Designing a minibinder against a bacterial DUF493 protein

How does a small protein hold on to a surface that is partly greasy and partly charged? Our target, a bacterial DUF493 domain-containing protein, offers leucines on a helix, strands and loops studded with lysines and tyrosines, and the hydrophobic tail of its chain. A partner has to cover the nonpolar patches without stranding the polar groups between them.

Every structure and outcome here is a model's prediction, and experiments might tell a different story.

The target sequence: MDFTKLQNLLDEQVNWPEHYQFKFVVKSEKKMQVLELLDEHHVSEKLSRNGKYTSITSKKLLHSSDEVIQVYEKMSKIEGVISL

The starting binder, a helical protein of 94 residues: GLSLLEQAKIKFAELLKNTAKEDAPDEEDPEAFVKAAAEAADKILKIEDPDDFIDAVVASLKKFPGLDGEGFITQEDIDRMKKYPEIFMFLLAN

The two are predicted to dock like this:
């Protein structure tokens, strides 16, 4: 992932600080890998109709695009995470 | 090079087809399920407007693999995607 491009998009469009929302969709057996990367975030989760997928929504007051990039960089190491 | 919208469409179309193939054994009619996902993917590849693309992604995820439960994909999510479509498309493409 080109994190420089993503950071530029964030800084062009978002005014910091911001209550930033992340939303991830992942196979339910992998949800703990995602949840452990969201320590100190306000997190909620929802199960798909067939139970195979979990949606994880997190919110946290972030002070810069660097903090958003740190989250996406860590998430990129987990196979099969869809970022919405 | 390809625009961000084109990159996102290609990635999402492949995601739909691959997810449907993986999940198809659990469906009543696996061949129909895979075919329907392929048809949805073909339609997505033809979309020229980012807001229409976002709507199609949401509709597709609700059907394949059934992310249609209350609170799974909310109106707030859709509004955010449409407010920041380049960020959404970049994340989906990568």
């Amino acid at each position: 992932m080109d994190f420089t491009k993503l950071q530029n998009l964030l800084d062009e469009q978002v005014n910091w600080p911001e209550h930033y929302q992340f939303k991830f969709v992942v196979k339910s057996e992998k949800k703990m890998q995602v949840l452990e990367l969201l320590d100190e975030h306000h997190v909620s989760e929802k199960l798909s109709r067939n139970g195979k997928y979990t949606s994880i929504t997190s919110k946290k007051l972030l002070h810069s695009s660097d903090e958003v990039i740190q989250v996406y960089e860590k998430m990129s190491k987990i196979e099969g995470v869809i970022s919405l | 090079g390809l625009s961000l919208l084109e990159q996102a469409k290609i990635k999402f179309a492949e995601l739909l087809k691959n997810t449907a193939k993986e999940d198809a054994p659990d469906e009543e009619d696996p061949e129909a399920f895979v075919k329907a996902a392929a048809e949805a993917a073909d339609k997505i590849l033809k979309i020229e407007d980012p807001d229409d693309f976002i709507d199609a992604v949401v509709a597709s995820l609700k059907k394949f693999p059934g992310l249609d439960g209350e609170g799974f994909i909310t109106q707030e999510d859709i509004d955010r995607m449409k407010k920041y479509p380049e960020i959404f498309m970049f994340l989906l493409a990568n």

Each mutant carries a change to the binder and is compared with the incumbent, the best design so far.

1. Phe72→Trp ranks about level with the incumbent, our starting design, and is not kept. This binder loop residue lies against the target's sheet, touching Val25, Lys46, Leu47, Ser48, Tyr53 and Ser55, with a backbone hydrogen bond to Lys23. Tryptophan retains all that, reaches target Thr54 and hydrogen bonds to the backbone of Lys46 and Leu47. Meanwhile binder Pro65 leaves target Tyr53, so gains and losses may cancel.

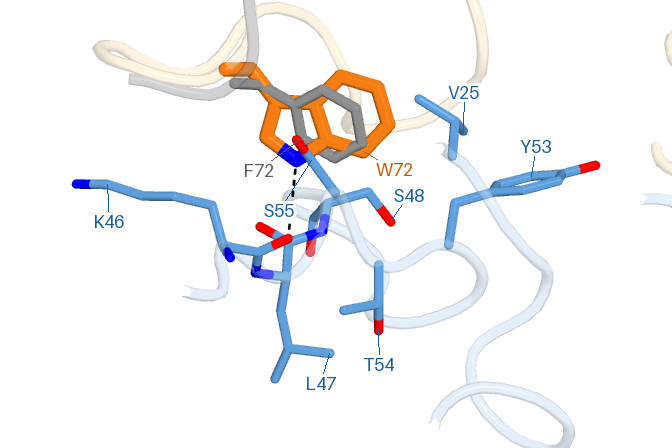
Phe72→Trp near target Val25, Lys46, Leu47 and Tyr53, with the old side chain gray, the new one orange and target residues blue. The close-ups each come from a single predicted structure, whose polar contacts are dashed; the text goes by what most predictions agree on, which may be fewer bonds.

2. Ile87→Tyr scores far below the incumbent. From the binder's fifth helix, isoleucine rests on target Leu9 and Leu10. Tyrosine adds contact with target Leu6 and hydrogen bonds to Gln13 and the Leu9 backbone, but elsewhere the binder loses its links to target Gln21, Lys59 and Leu84. The likely reading is that the ring is too bulky here and shifts the binder, at a cost its new contacts cannot repay.

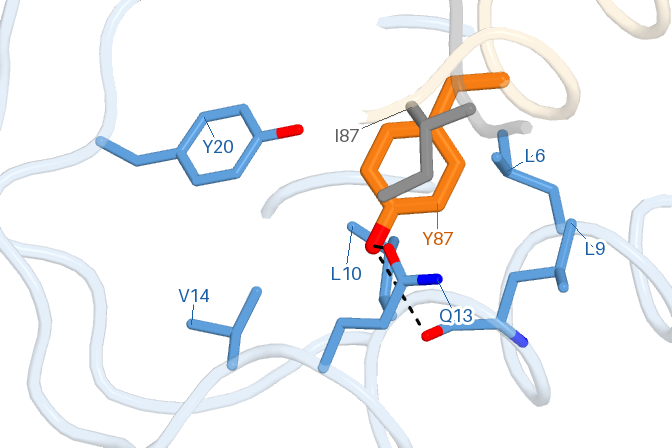
Ile87→Tyr beside target Leu6, Leu9, Leu10 and Gln13.

3. Asp77→Tyr leaves the ranking essentially unchanged. The aspartate, in the binder's fourth helix, forms a salt bridge with target Lys23 and a hydrogen bond with Gln21. Tyrosine instead lies along target Gln21, Phe22 and Lys23, hydrogen bonding to the backbone of Lys23 and Leu84. Binder Phe72 loses some of its packing, and the whole exchange looks like an even trade.

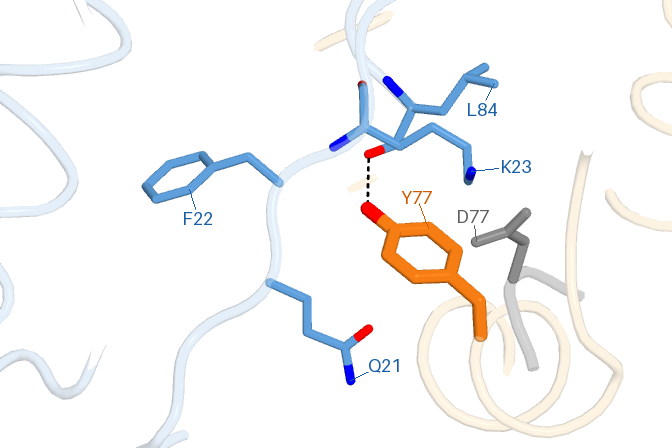
Asp77→Tyr among target Gln21, Phe22, Lys23 and Leu84.

4. Asn94→Val ranks lower. The binder's last residue touches target Met1 in both versions, while binder Arg80, Tyr84 and Phe90 lose contact with target Gln21, Val14 and Asp2, respectively. Other contacts appear, so the cause is unclear. Perhaps a branched, greasy side chain is a poor match for a chain end.

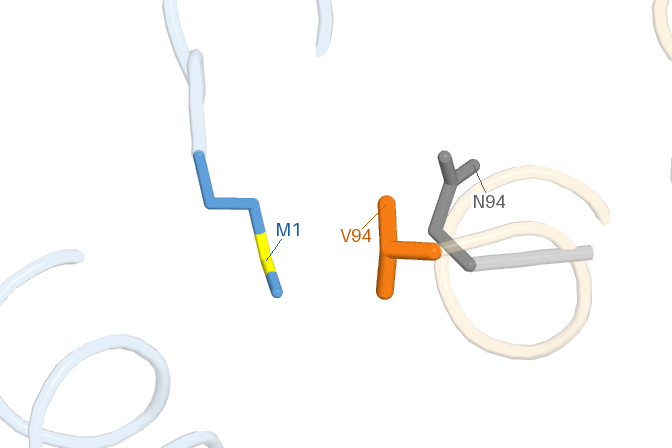
Asn94→Val next to target Met1.

5. Asp77→Phe is disfavored by the calculation. The ring leans on target Lys23 and Leu84, but the salt bridge and the hydrogen bond to target Gln21 are gone, and binder Met81 loses touch with target Leu84. Compare tyrosine, which differs only by a hydroxyl and holds its rank. We can infer that this position tolerates a ring provided it can still make polar contacts.

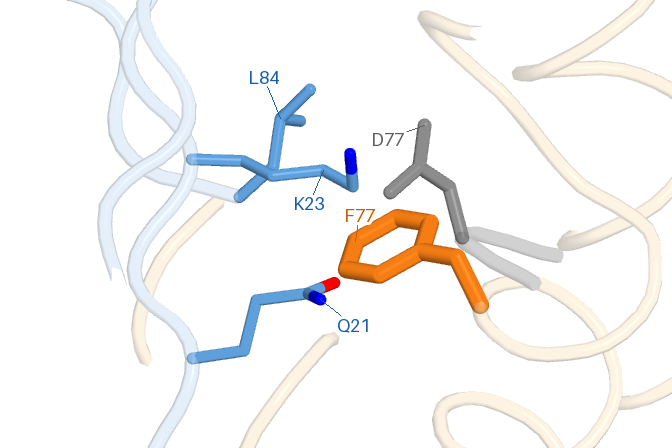
Asp77→Phe with target Gln21, Lys23 and Leu84.

6. Pro65→Thr scores about the same as the incumbent, so proline stays. Either residue, at the end of the binder's third helix, sits against target Tyr53. Binder Asp23 picks up a salt bridge to target Lys27 and binder Ile73 reaches target Leu84, without a clear benefit. Proline's rigid ring seems dispensable.

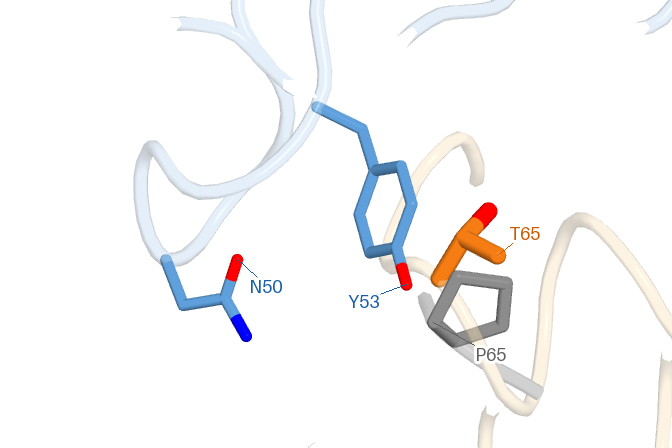
Pro65→Thr near target Asn50 and Tyr53.

7. Glu86→Gln is neither favored nor disfavored. In the binder's fifth helix, glutamate rests on target Leu9 and hydrogen bonds to Gln13, whereas glutamine only grazes them. That suggests that neither the charge nor these contacts contribute much.

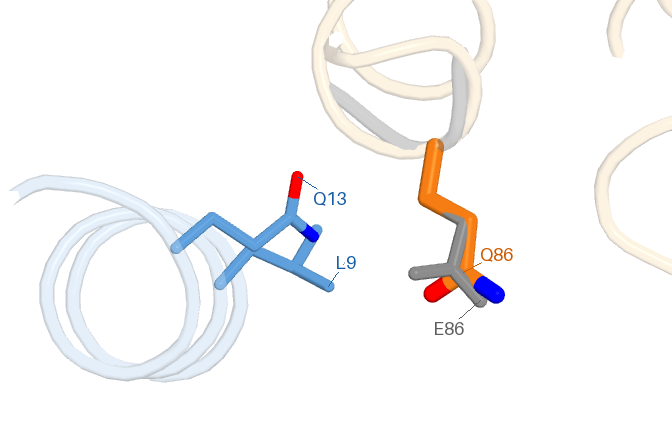
Glu86→Gln facing target Leu9 and Gln13.

8. Glu86→Val also comes out about even. Valine keeps the contact with target Leu9, but its side chain cannot hydrogen bond to Gln13. The binder also loses a backbone hydrogen bond between its Gly66 and target Arg49, with no evident penalty. Position 86 apparently accepts a nonpolar side chain as readily as a polar one.

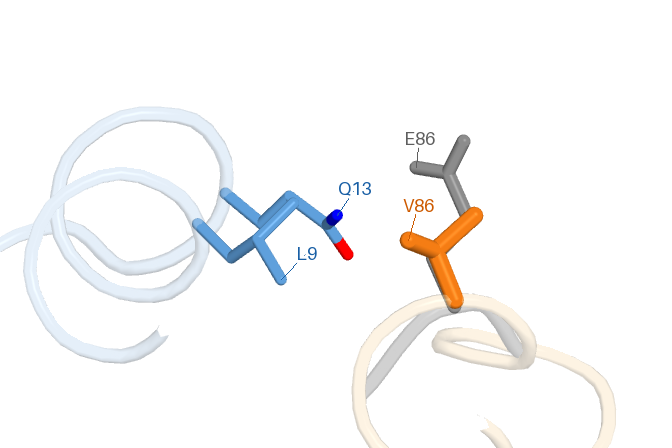
Glu86→Val alongside target Leu9 and Gln13.

9. Arg80→Lys makes no appreciable difference to the ranking. Arginine, in the binder's fourth helix, lies against target Gln21, and lysine hydrogen bonds to that residue's backbone instead. Both are long, flexible and positive, which probably makes them interchangeable here.

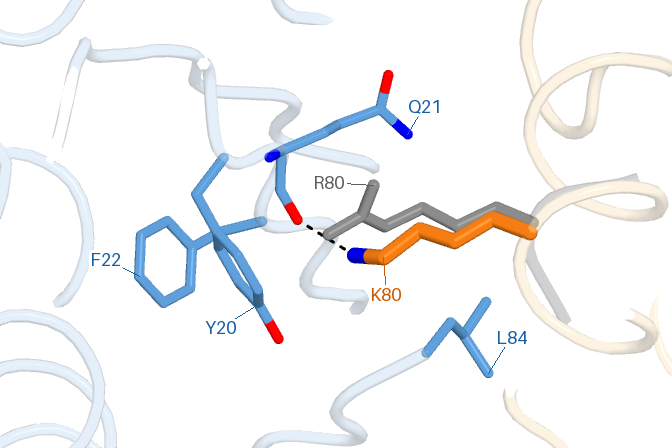
Arg80→Lys near target Tyr20, Gln21, Phe22 and Leu84.

10. Asp68→Gln ranks alongside the incumbent. This binder loop residue gives up its salt bridge with target Arg49, but stays against it and gains a hydrogen bond from backbone to backbone. Binder Asp23 and Pro65 lose their contacts with target Tyr53. The salt bridge seems replaceable, perhaps because water competes well for charges on a loop.

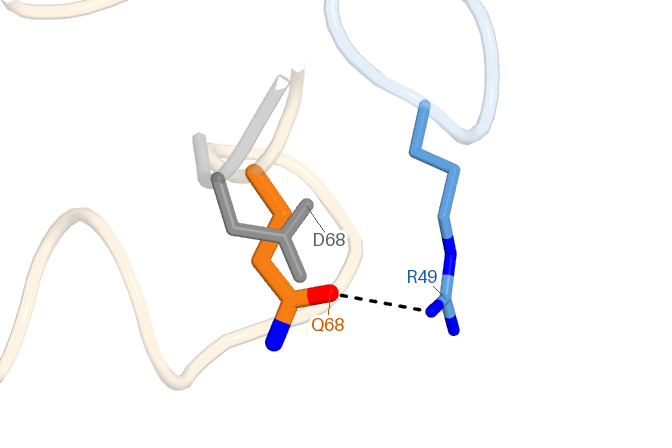
Asp68→Gln beside target Arg49.

11. Glu22→Pro scores below the incumbent. Glutamate, in the binder's first helix, pairs with target Lys27, while proline makes no lasting contact with the target. Neighboring binder Asp23 loses its bonds to target Lys52 and Tyr53, and binder Leu15 parts from target Ile82. Proline lacks a backbone NH and may distort the helix, so we cannot blame the missing charge alone.

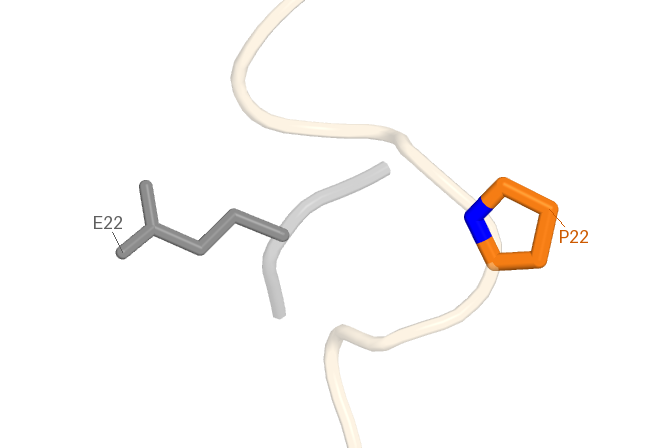
Glu22→Pro, with the old binder overlaid on the new pose and no target residue near enough to draw.

12. Asp77→Asn holds roughly the same rank. The salt bridge disappears, but asparagine hydrogen bonds to both target Gln21 and Lys23. Taken with tyrosine and phenylalanine, this suggests that position 77 needs hydrogen bonding more than it needs a negative charge. Aspartate stays.

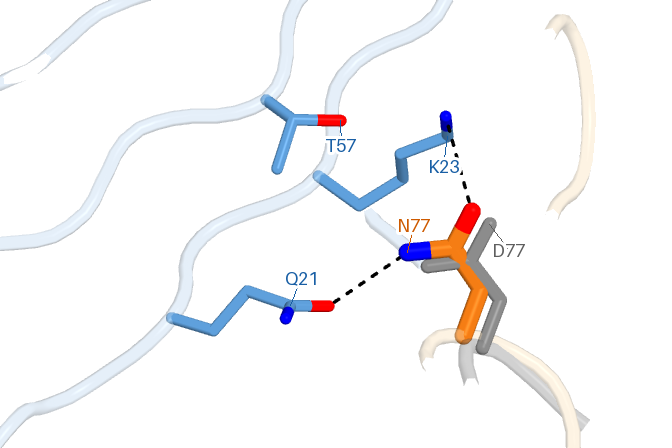
Asp77→Asn near target Gln21, Lys23 and Thr57.

13. Phe88→Tyr scores on a par with the incumbent. Both rings extend from the binder's fifth helix onto target Leu84, and the added hydroxyl finds no hydrogen bond on the target. Elsewhere, salt bridges to target Lys52 and Lys59 are lost while some packing is gained. The ring itself seems to do the work at this position.

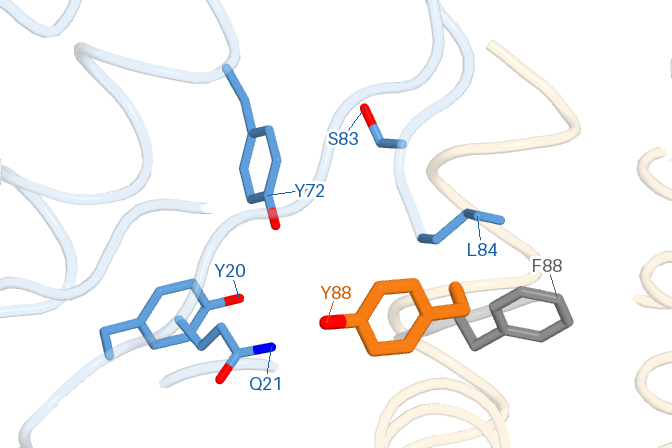
Phe88→Tyr with target Tyr72, Ser83 and Leu84.

14. Leu91→Ser is disfavored by the calculation. Leucine, also in the binder's fifth helix, nestles among target Leu6, Tyr72 and Ser83, and serine reaches only Ser83. Binder contacts with target Gln21, Lys59 and Leu84 go as well. A small polar side chain probably leaves this largely hydrophobic spot underfilled.

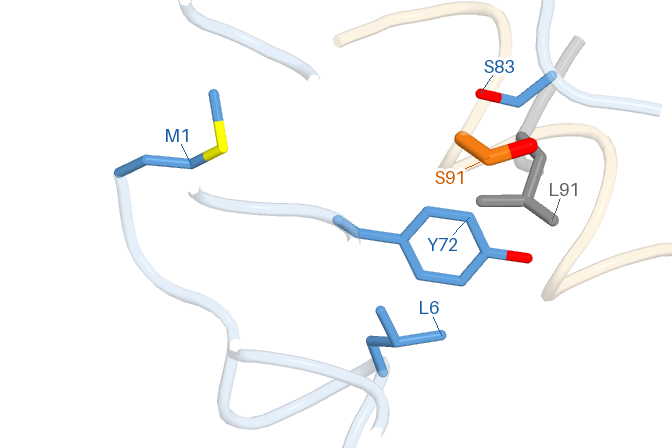
Leu91→Ser among target Met1, Leu6, Tyr72 and Ser83.

15. Glu86→Ser barely moves the ranking. Serine keeps the hydrogen bond to target Gln13 and gives up the contact with Leu9, the reverse of valine. Since glutamine is tolerated too, this position appears to contribute little, and we keep glutamate.

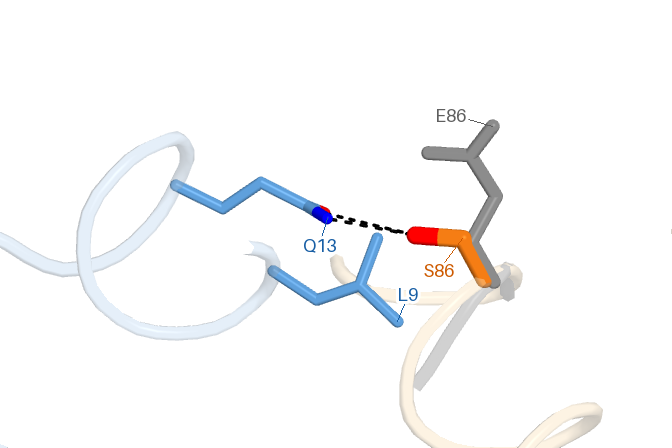
Glu86→Ser opposite target Leu9 and Gln13.

16. Pro65→Leu ranks higher and becomes the incumbent. Leucine sits on target Tyr53, as proline does, and binder Ile73 reaches target Leu84. Binder Asp23 gains a salt bridge to target Lys27, while those to Lys52 are lost. Threonine makes the same gains without rising in rank, so the contacts alone do not explain the result. Plausibly, the larger nonpolar side chain covers the tyrosine ring better than either proline or threonine.

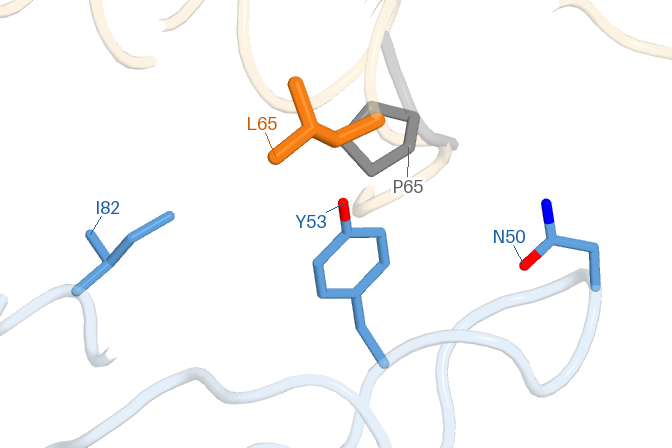
Pro65→Leu near target Asn50, Tyr53 and Ile82.

17. Met81→Phe, made on the Leu65 design, ranks about level with it. Methionine and phenylalanine both reach from the binder's fourth helix to target Leu84. Binder Leu61 regains contact with that leucine, but binder Leu67 and Phe72 lose some packing on the target's sheet. The extra bulk seems only to redistribute contacts.

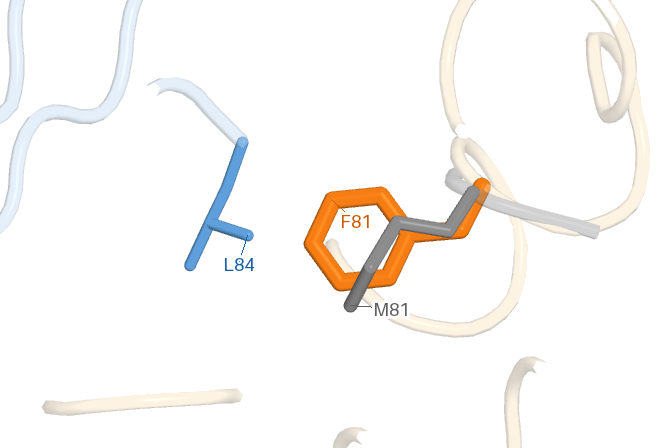
Met81→Phe against target Leu84.

18. Met81→Leu brings no real change in rank either, so methionine remains. Leucine keeps the contact with target Leu84, and binder Ile87 additionally touches target Gln13. Flexible, aromatic and branched side chains all serve here, which suggests that nonpolar character matters more than exact shape.

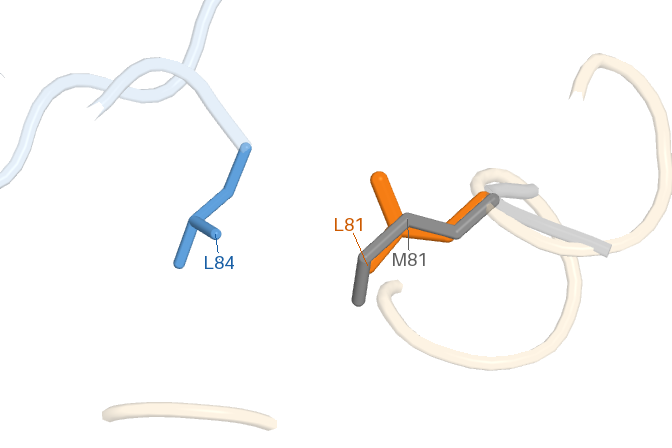
Met81→Leu next to target Leu84.

19. Arg80→Tyr is favored by the calculation and is carried forward with Leu65. In the Leu65 design, arginine touches target Gln21 and hydrogen bonds to the backbone of target Leu84. Tyrosine gives up that bond, but lies across target Tyr20 and Gln21 and hydrogen bonds to Glu18. Binder Asp23 also returns from target Lys27 to Lys52. A flat ring with a polar tip seems to suit this strand better than the flexible chains of arginine or lysine.

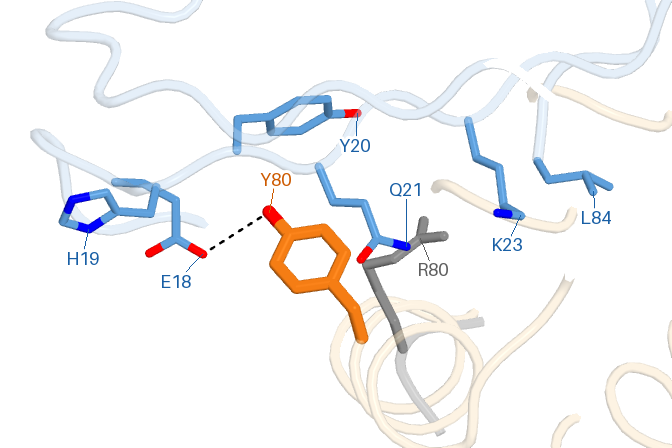
Arg80→Tyr beside target Glu18, Tyr20, Gln21 and Leu84.

The best design overall is therefore Pro65→Leu + Arg80→Tyr. It ranks far higher than the starting binder, and its interface is predicted with confidence.

Its sequence: GLSLLEQAKIKFAELLKNTAKEDAPDEEDPEAFVKAAAEAADKILKIEDPDDFIDAVVASLKKFLGLDGEGFITQEDIDYMKKYPEIFMFLLAN

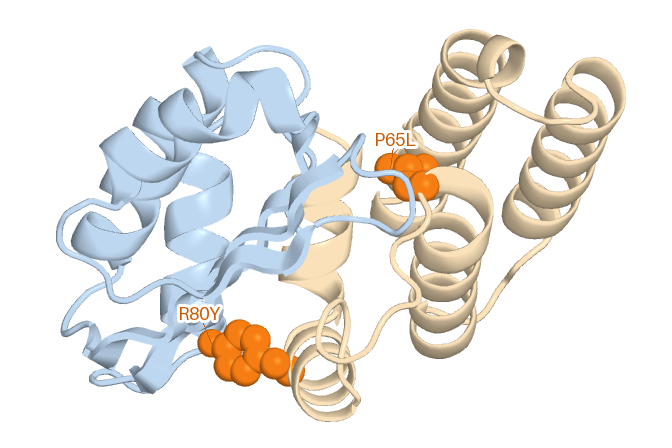
The final complex, with the target pale blue, the binder pale orange and the side chains that differ from the start as orange spheres.

So what does this target want? The predictions favor a leucine at binder position 65, against target Tyr53, and a tyrosine at 80, spanning target Glu18, Tyr20 and Gln21. On the target's first helix and the neighboring Tyr72, they favor aliphatic side chains, isoleucine at binder position 87 and leucine at 91. Binder Phe90 also covers much of that helix, though it is never varied. An aromatic ring at binder position 72 lies on the target's sheet, and nonpolar groups at 81 and 88 meet target Leu84.

Among the binder's polar positions, the predictions favor a hydrogen-bonding side chain at 77 and keeping Glu22, which faces target Lys27. Position 86 is permissive, and 68 can do without its charge. They argue against a bulky tyrosine at 87, a small polar serine at 91, a ring without a polar group at 77, proline at 22 and valine at 94.